# Substitutions in a minibinder against thioredoxin

The target is a thioredoxin from Bacillota.

Target sequence: MTLKKNILNVFLVIMIEEININQLEKLIENKEDFILQISLEQCPYCLELRSIEEDLVTENSITIYEYTVKTKNDNDIDYITSILPSLQYYPSIYKFTDGKFTNELDLSEWNDLEERLINWLDKNKIN

Starting binder sequence: QTPDERAIRRAAERFEAEQPDDEELHQMMLELWEELPDPKLKRKAGSMTSKAAREFLREVLAQ

Backbone model:
């Protein structure tokens, strides 16, 4: 009797890891390569993006570090704008290489976001 | 004057009158987001940083 081995197609998911300012500073100081997502608490587009990310299945493990701006805490946003001076919208997604911003997902268009996100992550994934 | 322009003008006048802090501004921008029919303006209103929102509303008032 051949037991059908349910080969778990090991499709790795996107892991969203919330970080604080100190963790972000360390990633930058250590010149790491990483993907950074900036969100605002209770932002409707941030909630939509998170729903899309949680449903994605990828062939490789992808970690996105997320910093969530609080509406009450302006001091944290000062640091974020110092390293990302072009930040104008939430959410936003950036690639860092050697601790420096190098690429941003174009979120000026919201159509086909799931497909565009998959393609952008594939091009910018960290090994 | 479009419905979007009227809603934006009202939000700017409220911004000027109330001088909101960042939490209050965020709530005002969510209310504007709910009123706007144009998807591109709606996206901006619902997603701007506080700095961007203040600059936007000040520019509206300067017209």
């Amino acid at each position: 009797m051949t037991l059908k081995k349910n080969i778990l197609n090991v499709f790795l998911v996107i892991m969203i890891e919330e970080i604080n300012i100190n963790q972000l500073e360390k990633l930058i100081e250590n010149k790491e390569d990483f993907i950074l997502q900036i969100s605002l608490e209770q932002c409707p587009y941030c909630l939509e993006l998170r729903s899309i990310e949680e449903d994605l299945v990828t062939e490789n493990s992808i970690t996105i570090y997320e910093y969530t701006v609080k509406t009450k805490n302006d001091n944290d946003i000062d640091y974020i704008t110092s390293i990302l001076p072009s930040l104008q919208y939430y959410p936003s997604i950036y690639k860092f290489t050697d601790g420096k911003f190098t690429n941003e997902l174009d979120l000026s268009e919201w159509n086909d976001l799931e497909e565009r996100l998959i393609n952008w992550l594939d091009k910018n994934k960290i090994n | 004057q479009t419905p979007d322009e009227r809603a934006i003008r009202r939000a700017a006048e409220r911004f000027e009158a109330e001088q909101p802090d960042d939490e209050e501004l965020h709530q005002m921008m969510l209310e504007l987001w709910e009123e706007l029919p144009d998807p591109k303006l709606k996206r901006k209103a619902g997603s701007m940083t506080s700095k961007a929102a203040r600059e936007f509303l000040r520019e509206v008032l300067a017209q």

All structures and binding effects described here were computed rather than measured.

## R43S

In terms of predicted binding, R43S was a step backward from the starting design, which served as the first reference. R43, in binder helix 3, had packed against target Y45 and W110 and hydrogen-bonded to the backbone of target L107. The variant could not be placed confidently, perhaps because serine is too short to make those contacts.

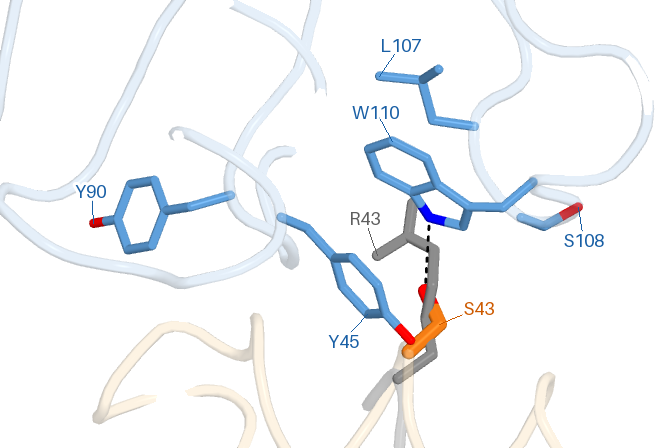
R43S, with the old side chain in gray, the new one in orange and target Y45, Y90, L107, S108 and W110 in blue. Only one of the repeated predictions is pictured each time, with dashes for its possible hydrogen bonds; the text follows the consensus of the predictions, so the two can differ.

## W33H

Here W33H raised predicted binding, and the variant became the reference. In binder helix 2, tryptophan had lain against target P44 and Y45 and hydrogen-bonded to Y45. Histidine gave up P44 but kept the packing and hydrogen bond with Y45. A smaller, more polar ring apparently sufficed, although the contacts do not explain the gain.

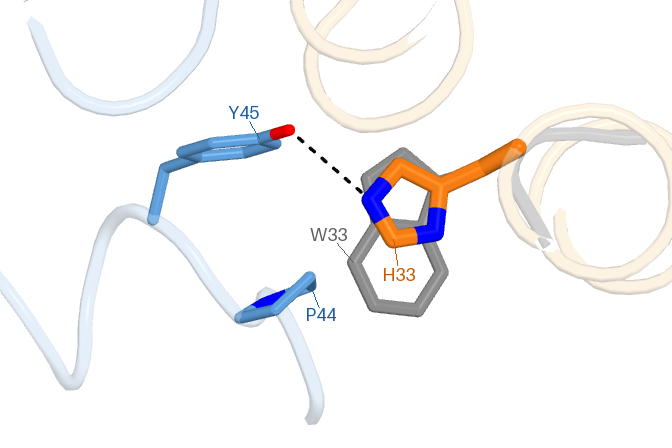
W33H beside target P44 and Y45.

## K42V, G46T and T49M

Per the model, binding after K42V, G46T and T49M moved sharply downward, and no reliable pose emerged. In binder helix 3, K42 had grazed target Y45, and G46 target P44 and Y45. T49, in the following loop, had packed against target L87, Q88 and Y90 and formed a backbone hydrogen bond with Q88. Valine and threonine are β-branched and tend to destabilize helices, while methionine might have crowded the loop, but the effects could not be separated.

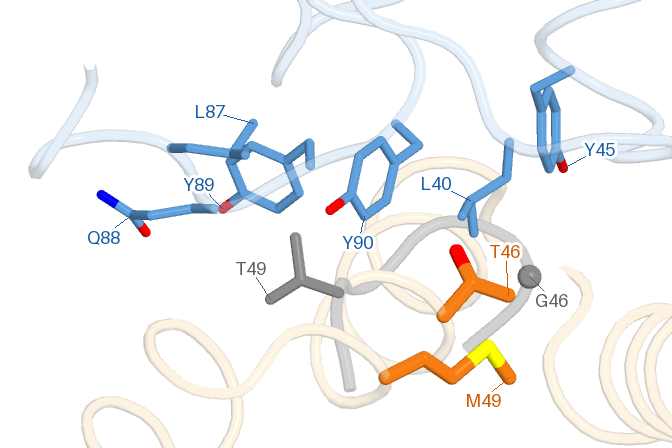
T49M and G46T with target L40, Y45 and L87 to Y90.

## A52E

The A52E mutant was expected to bind far less avidly than the reference. Alanine in binder helix 4 had rested on target Q88, whereas glutamate only brushed target Y90. Binder H26 gained contact with target Q42, but binder S47 and M48 left target Y89, and S47 lost its backbone hydrogen bond with target Y90. The charged side chain probably dislodged this edge of the interface.

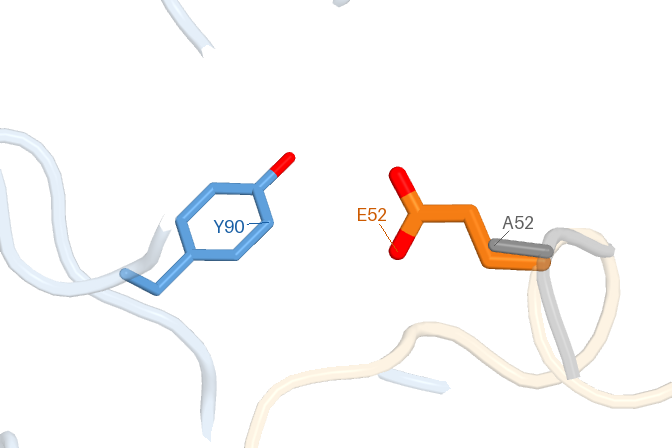
A52E near target Y90, with the old binder laid onto the new pose.

## K42Y

The takeaway for K42Y was that predicted binding deteriorated severely. Lysine had made only glancing contact with target Y45, yet the tyrosine variant had no dependable pose. So light a contact does not explain so large a loss.

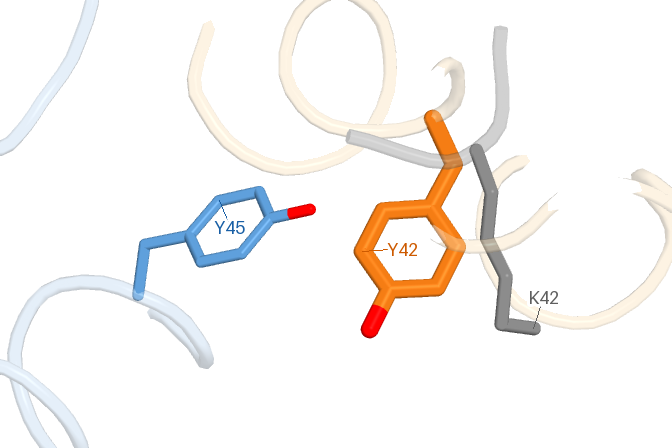
K42Y beside target Y45.

## S47F

On this prediction, S47F would make binding about the same. Serine, at the end of binder helix 3, had packed against target Y89. Phenylalanine instead met target C43, P44 and Y45, preserving the backbone hydrogen bond with target Y90. Binder R43 gained a hydrogen bond to the Y90 backbone, while binder H26 lost target L40. These changes may have offset one another, and the reference was retained.

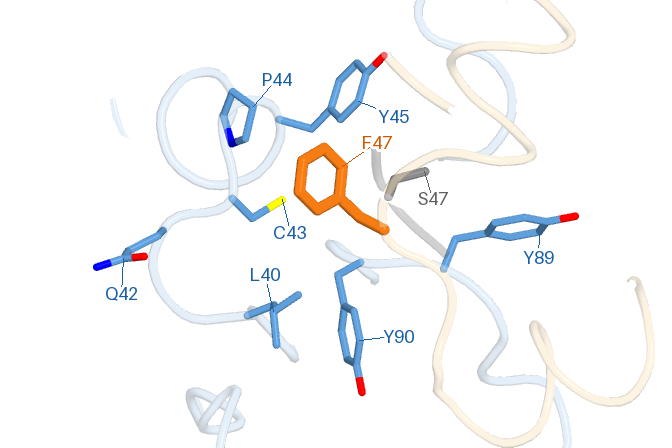
S47F among target L40, Q42 to Y45, Y89 and Y90.

## E23V

For computed binding, E23V was a setback relative to the reference. Glutamate in binder helix 2 had packed against target K72 and formed a salt bridge with it. Valine touched target T71 and K72 but offered no polar group, suggesting that packing alone was a poor replacement.

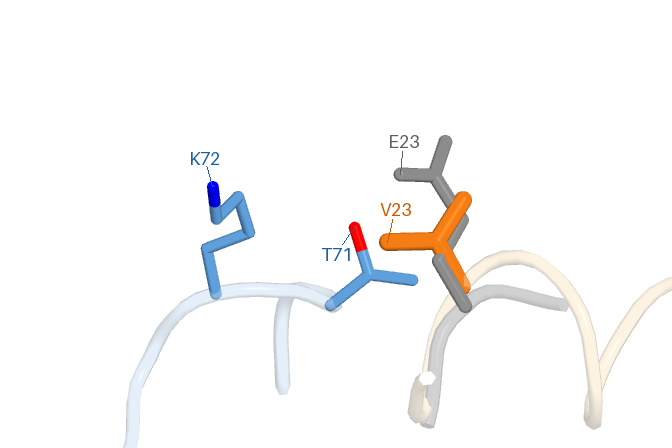
E23V beside target T71 and K72.

## E23D

Here E23D kept predicted binding roughly steady and was not adopted. The shorter aspartate lost the salt bridge but still packed against target K72 and added a hydrogen bond to target T71. An acidic side chain thus seemed to suit this polar patch, even without that particular ion pair.

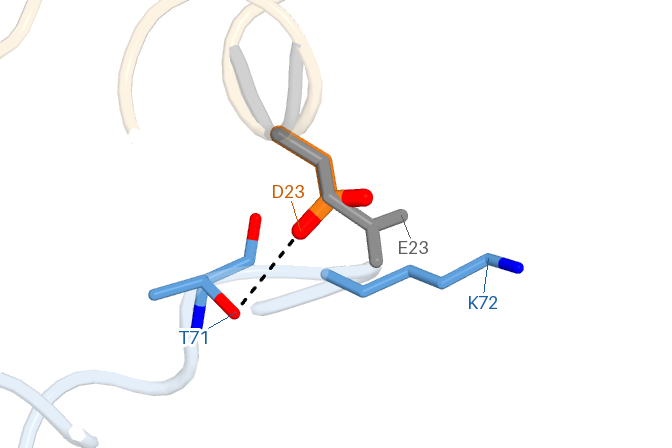
E23D beside target T71 and K72.

## Q27N, K42I and K44Y

With Q27N, K42I and K44Y together, modelled binding moved steeply downward. Q27 in binder helix 2 had skimmed target Q42. In binder helix 3, K42 had skimmed target Y45, and K44 had packed against target Y89. The variant's position on the target was unresolved, and no single substitution could be blamed.

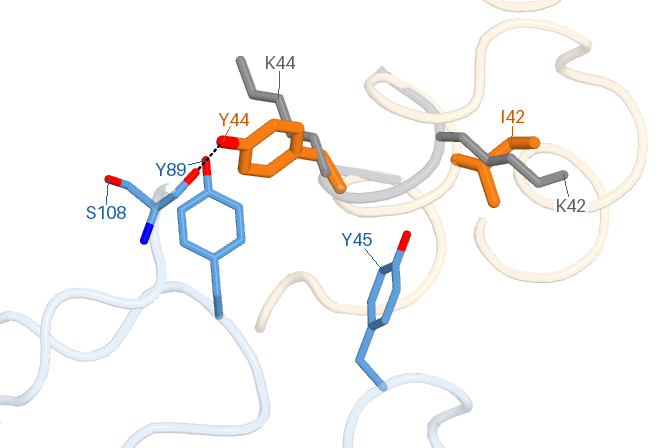
K44Y and K42I with target Y45, Y89 and S108.

## D22S, K40R and T49L

The mutant carrying D22S, K40R and T49L was predicted to bind much less avidly than the reference, and it lacked a convincing pose. Binder D22 (helix 2) and K40 (helix 3) had lightly touched target T71 and E109, respectively. Binder T49 had been more closely engaged, against target L87, Q88 and Y90. Its replacement by a larger nonpolar residue was again a suspect, but again not an isolated one.

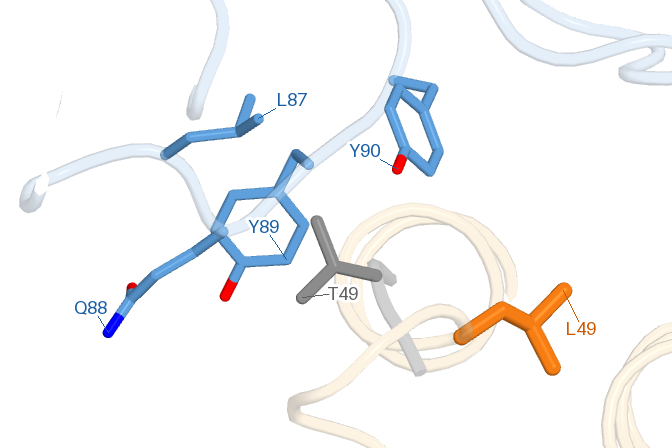
T49L near target L87 to Y90, with the variant laid onto the earlier design's pose.

## S47K

The computed result for S47K was that binding deteriorated. Lysine kept serine's contacts with target Y89 and Y90, reached target Y45 and W110, and hydrogen-bonded to the backbone of target L107. Binder R43 lost its own bond to L107, and binder T49 replaced M48 against Y89. The lysine may have competed with the arginine for the same site.

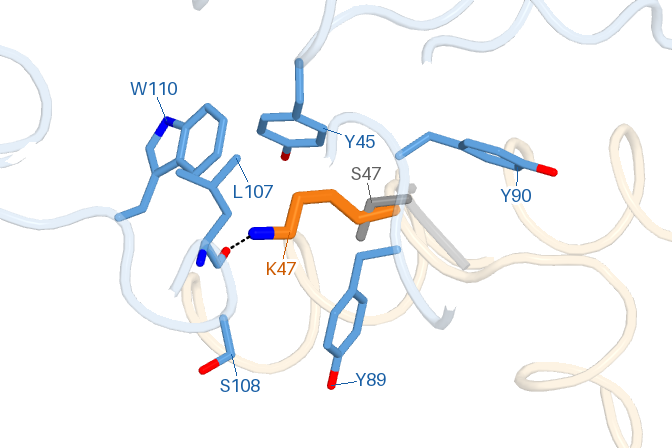
S47K among target Y45, Y89, Y90, L107, S108 and W110.

## S47E

On this prediction, S47E would make binding much weaker. Serine had sat against target Y89, its backbone bonded to target Y90, but the glutamate variant could not be positioned with confidence. Burying a carboxylate among aromatic rings and backbone carbonyls would plausibly be costly.

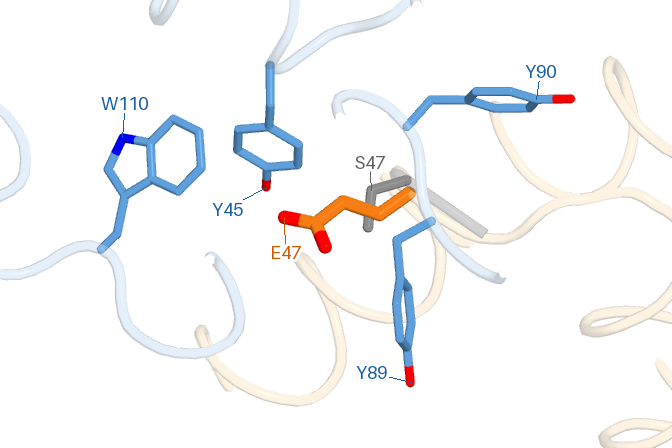
S47E with target Y45, Y89, Y90 and W110.

## R43N

In terms of predicted binding, R43N was a long step backward, and the pose became uncertain. Although asparagine can donate hydrogen bonds, it probably lacked the length to lie along target Y45 and W110 and reach the L107 backbone as arginine had.

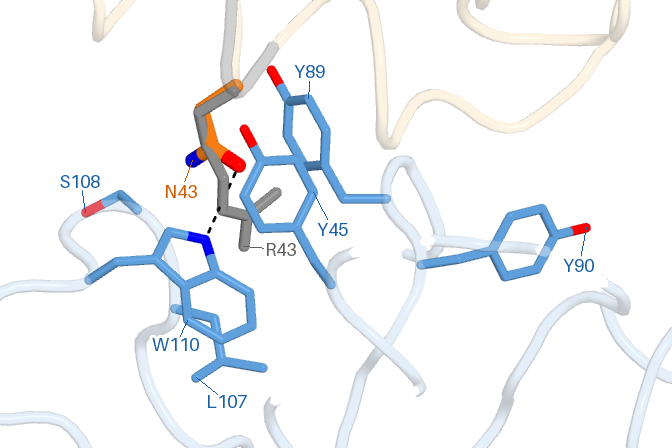
R43N with target Y45, Y89, Y90, L107, S108 and W110.

## R43A

Here R43A greatly lowered computed binding. Alanine packed against target Y45 and bonded to it through the binder backbone, but arginine's contacts with target W110 and L107 were gone. A new hydrogen bond between binder Q27 and target Q42 evidently did not compensate.

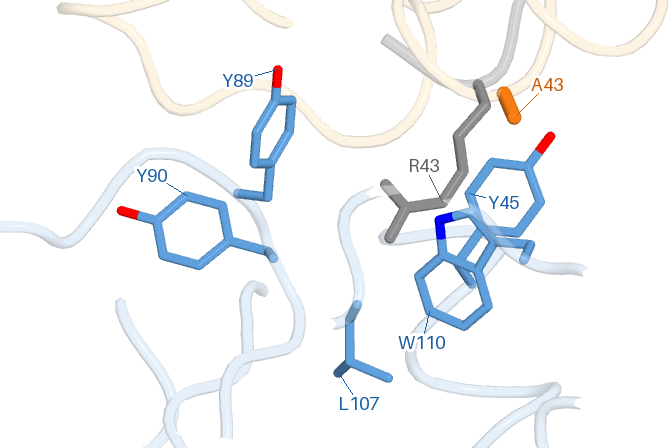
R43A with target Y45, Y89, Y90, L107 and W110.

## K42E

Per the model, binding after K42E moved downward. Like lysine, glutamate only grazed target Y45. Binder K40 gained a salt bridge with target E109 and binder S47 met Y45, while binder E23 lost its packing against target K72. These scattered changes gave no clear reason for the preference for lysine.

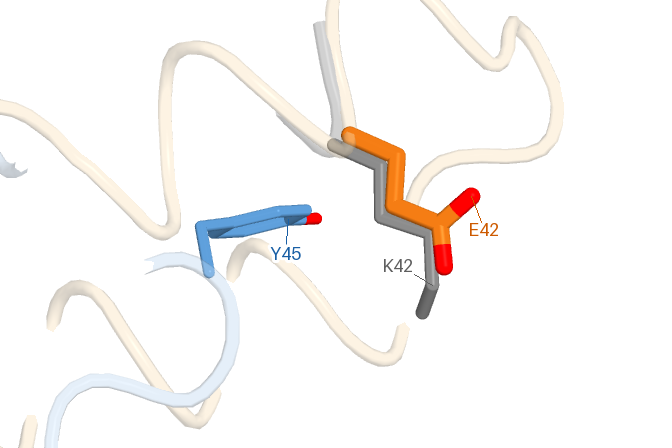
K42E beside target Y45.

## Q19G, H26F and A52L

The mutant combining Q19G, H26F and A52L was expected to bind more avidly, and it became the reference. Binder loop position 19 had no lasting target contact before or after. In helix 2, F26 kept histidine's packing against target L40 and T71 and extended it to target Q42 and C43. In helix 4, L52 kept target Q88 and added Y89. Binder K40 also formed a salt bridge with target E109. Broader nonpolar packing was a plausible cause, but no substitution could be credited individually.

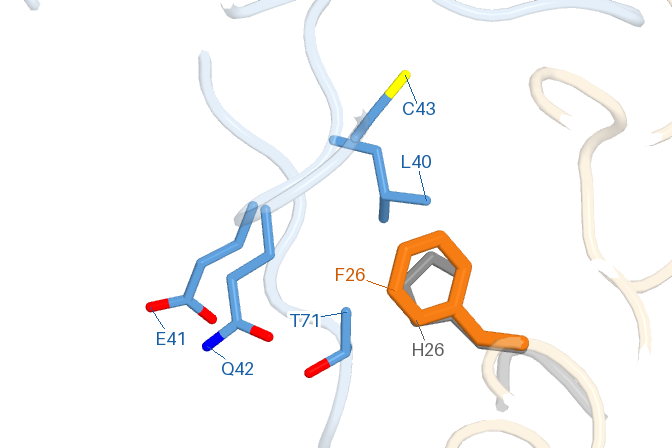
H26F with target L40 to C43 and T71.

## S47G

The takeaway for S47G was that predicted binding improved, making this variant the reference. Glycine gave up packing against target Y89 but kept the backbone hydrogen bond with target Y90. Binder R43 gained hydrogen bonds to the Y90 backbone and, through its own backbone, to target Y45, while the salt bridge from binder K40 to target E109 disappeared. Removing the side chain may have let helix 3 settle more favorably.

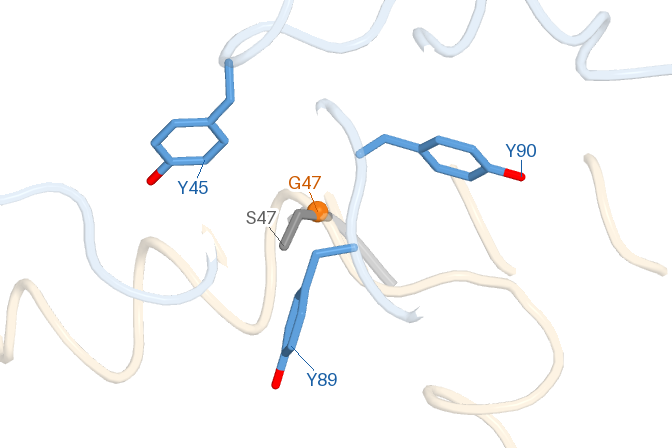
S47G with target Y45, Y89 and Y90.

## R43K

On this prediction, R43K would make binding far weaker. Lysine preserved the charge, the packing against target Y45 and W110, and the hydrogen bond to target L107. However, the bond to the target Y90 backbone was lost, as were those from the backbone of binder residues 42 and 43 to Y45. Arginine's broad guanidinium group can probably bridge acceptors that lysine's amine cannot.

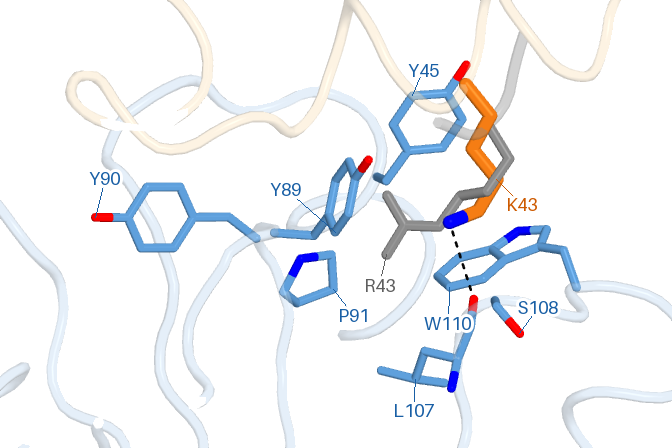
R43K with target Y45, Y89 to P91, L107, S108 and W110.

## K44I

For modelled binding, K44I was a major step backward from the reference. Both lysine and isoleucine packed against target Y89, so the contacts did not account for the loss. A branched, uncharged side chain may have suited the helix or the neighboring ring less well.

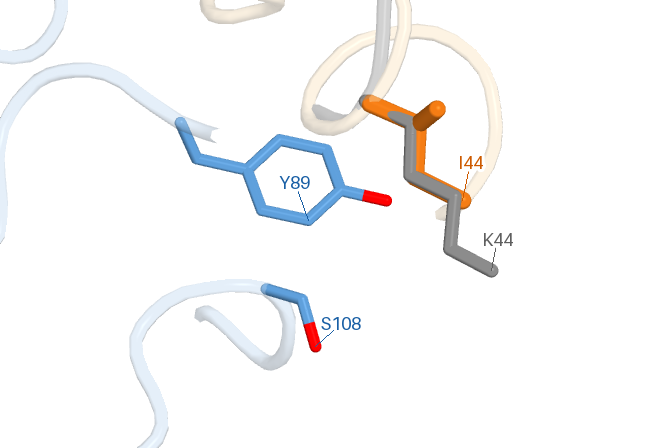
K44I beside target Y89 and S108.

## The final design

The best design carried Q19G, H26F, W33H, S47G and A52L. It had a confidently modelled interface and was predicted to bind far better than the starting design.

Final binder sequence: QTPDERAIRRAAERFEAEGPDDEELFQMMLELHEELPDPKLKRKAGGMTSKLAREFLREVLAQ

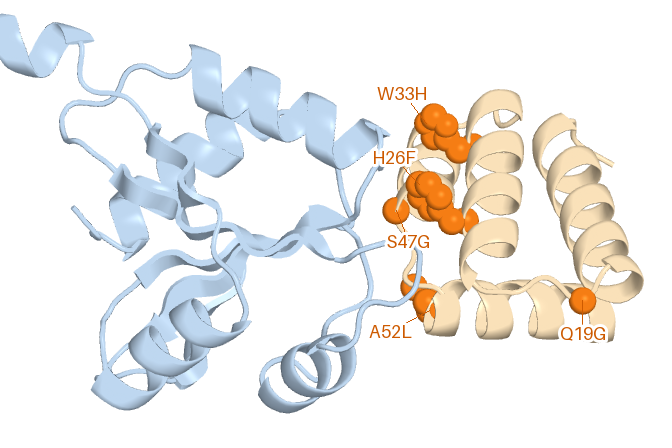
The final complex, with the target in pale blue, the binder in pale orange and the side chains that differ from the start as orange spheres.

## What this target wants from a binder

The predictions favor arginine at binder position 43, lying against target Y45 and W110 and bonding to the backbone of Y90 and L107. Even lysine was a poor replacement. At binder position 47, they favor glycine, with its backbone bonded to target Y90. Phenylalanine was tolerated in place of serine there, but charged residues were disfavored.

Along binder helix 2, the predictions favor an acidic residue at 23, near target T71 and K72, and histidine at 33, against target Y45. Binder L30 covered target P44 but was never varied. Phenylalanine at binder position 26, against target L40 and C43, and leucine at 52, against target Q88 and Y89, were supported only together and alongside Q19G.

The predictions also favor keeping binder K42 and K44, despite their modest contacts. Binder T49 against target L87, Q88 and Y90 is likewise worth retaining, although larger residues there were tried only in combinations. Other choices to avoid are valine at binder position 23 and glutamate at 52.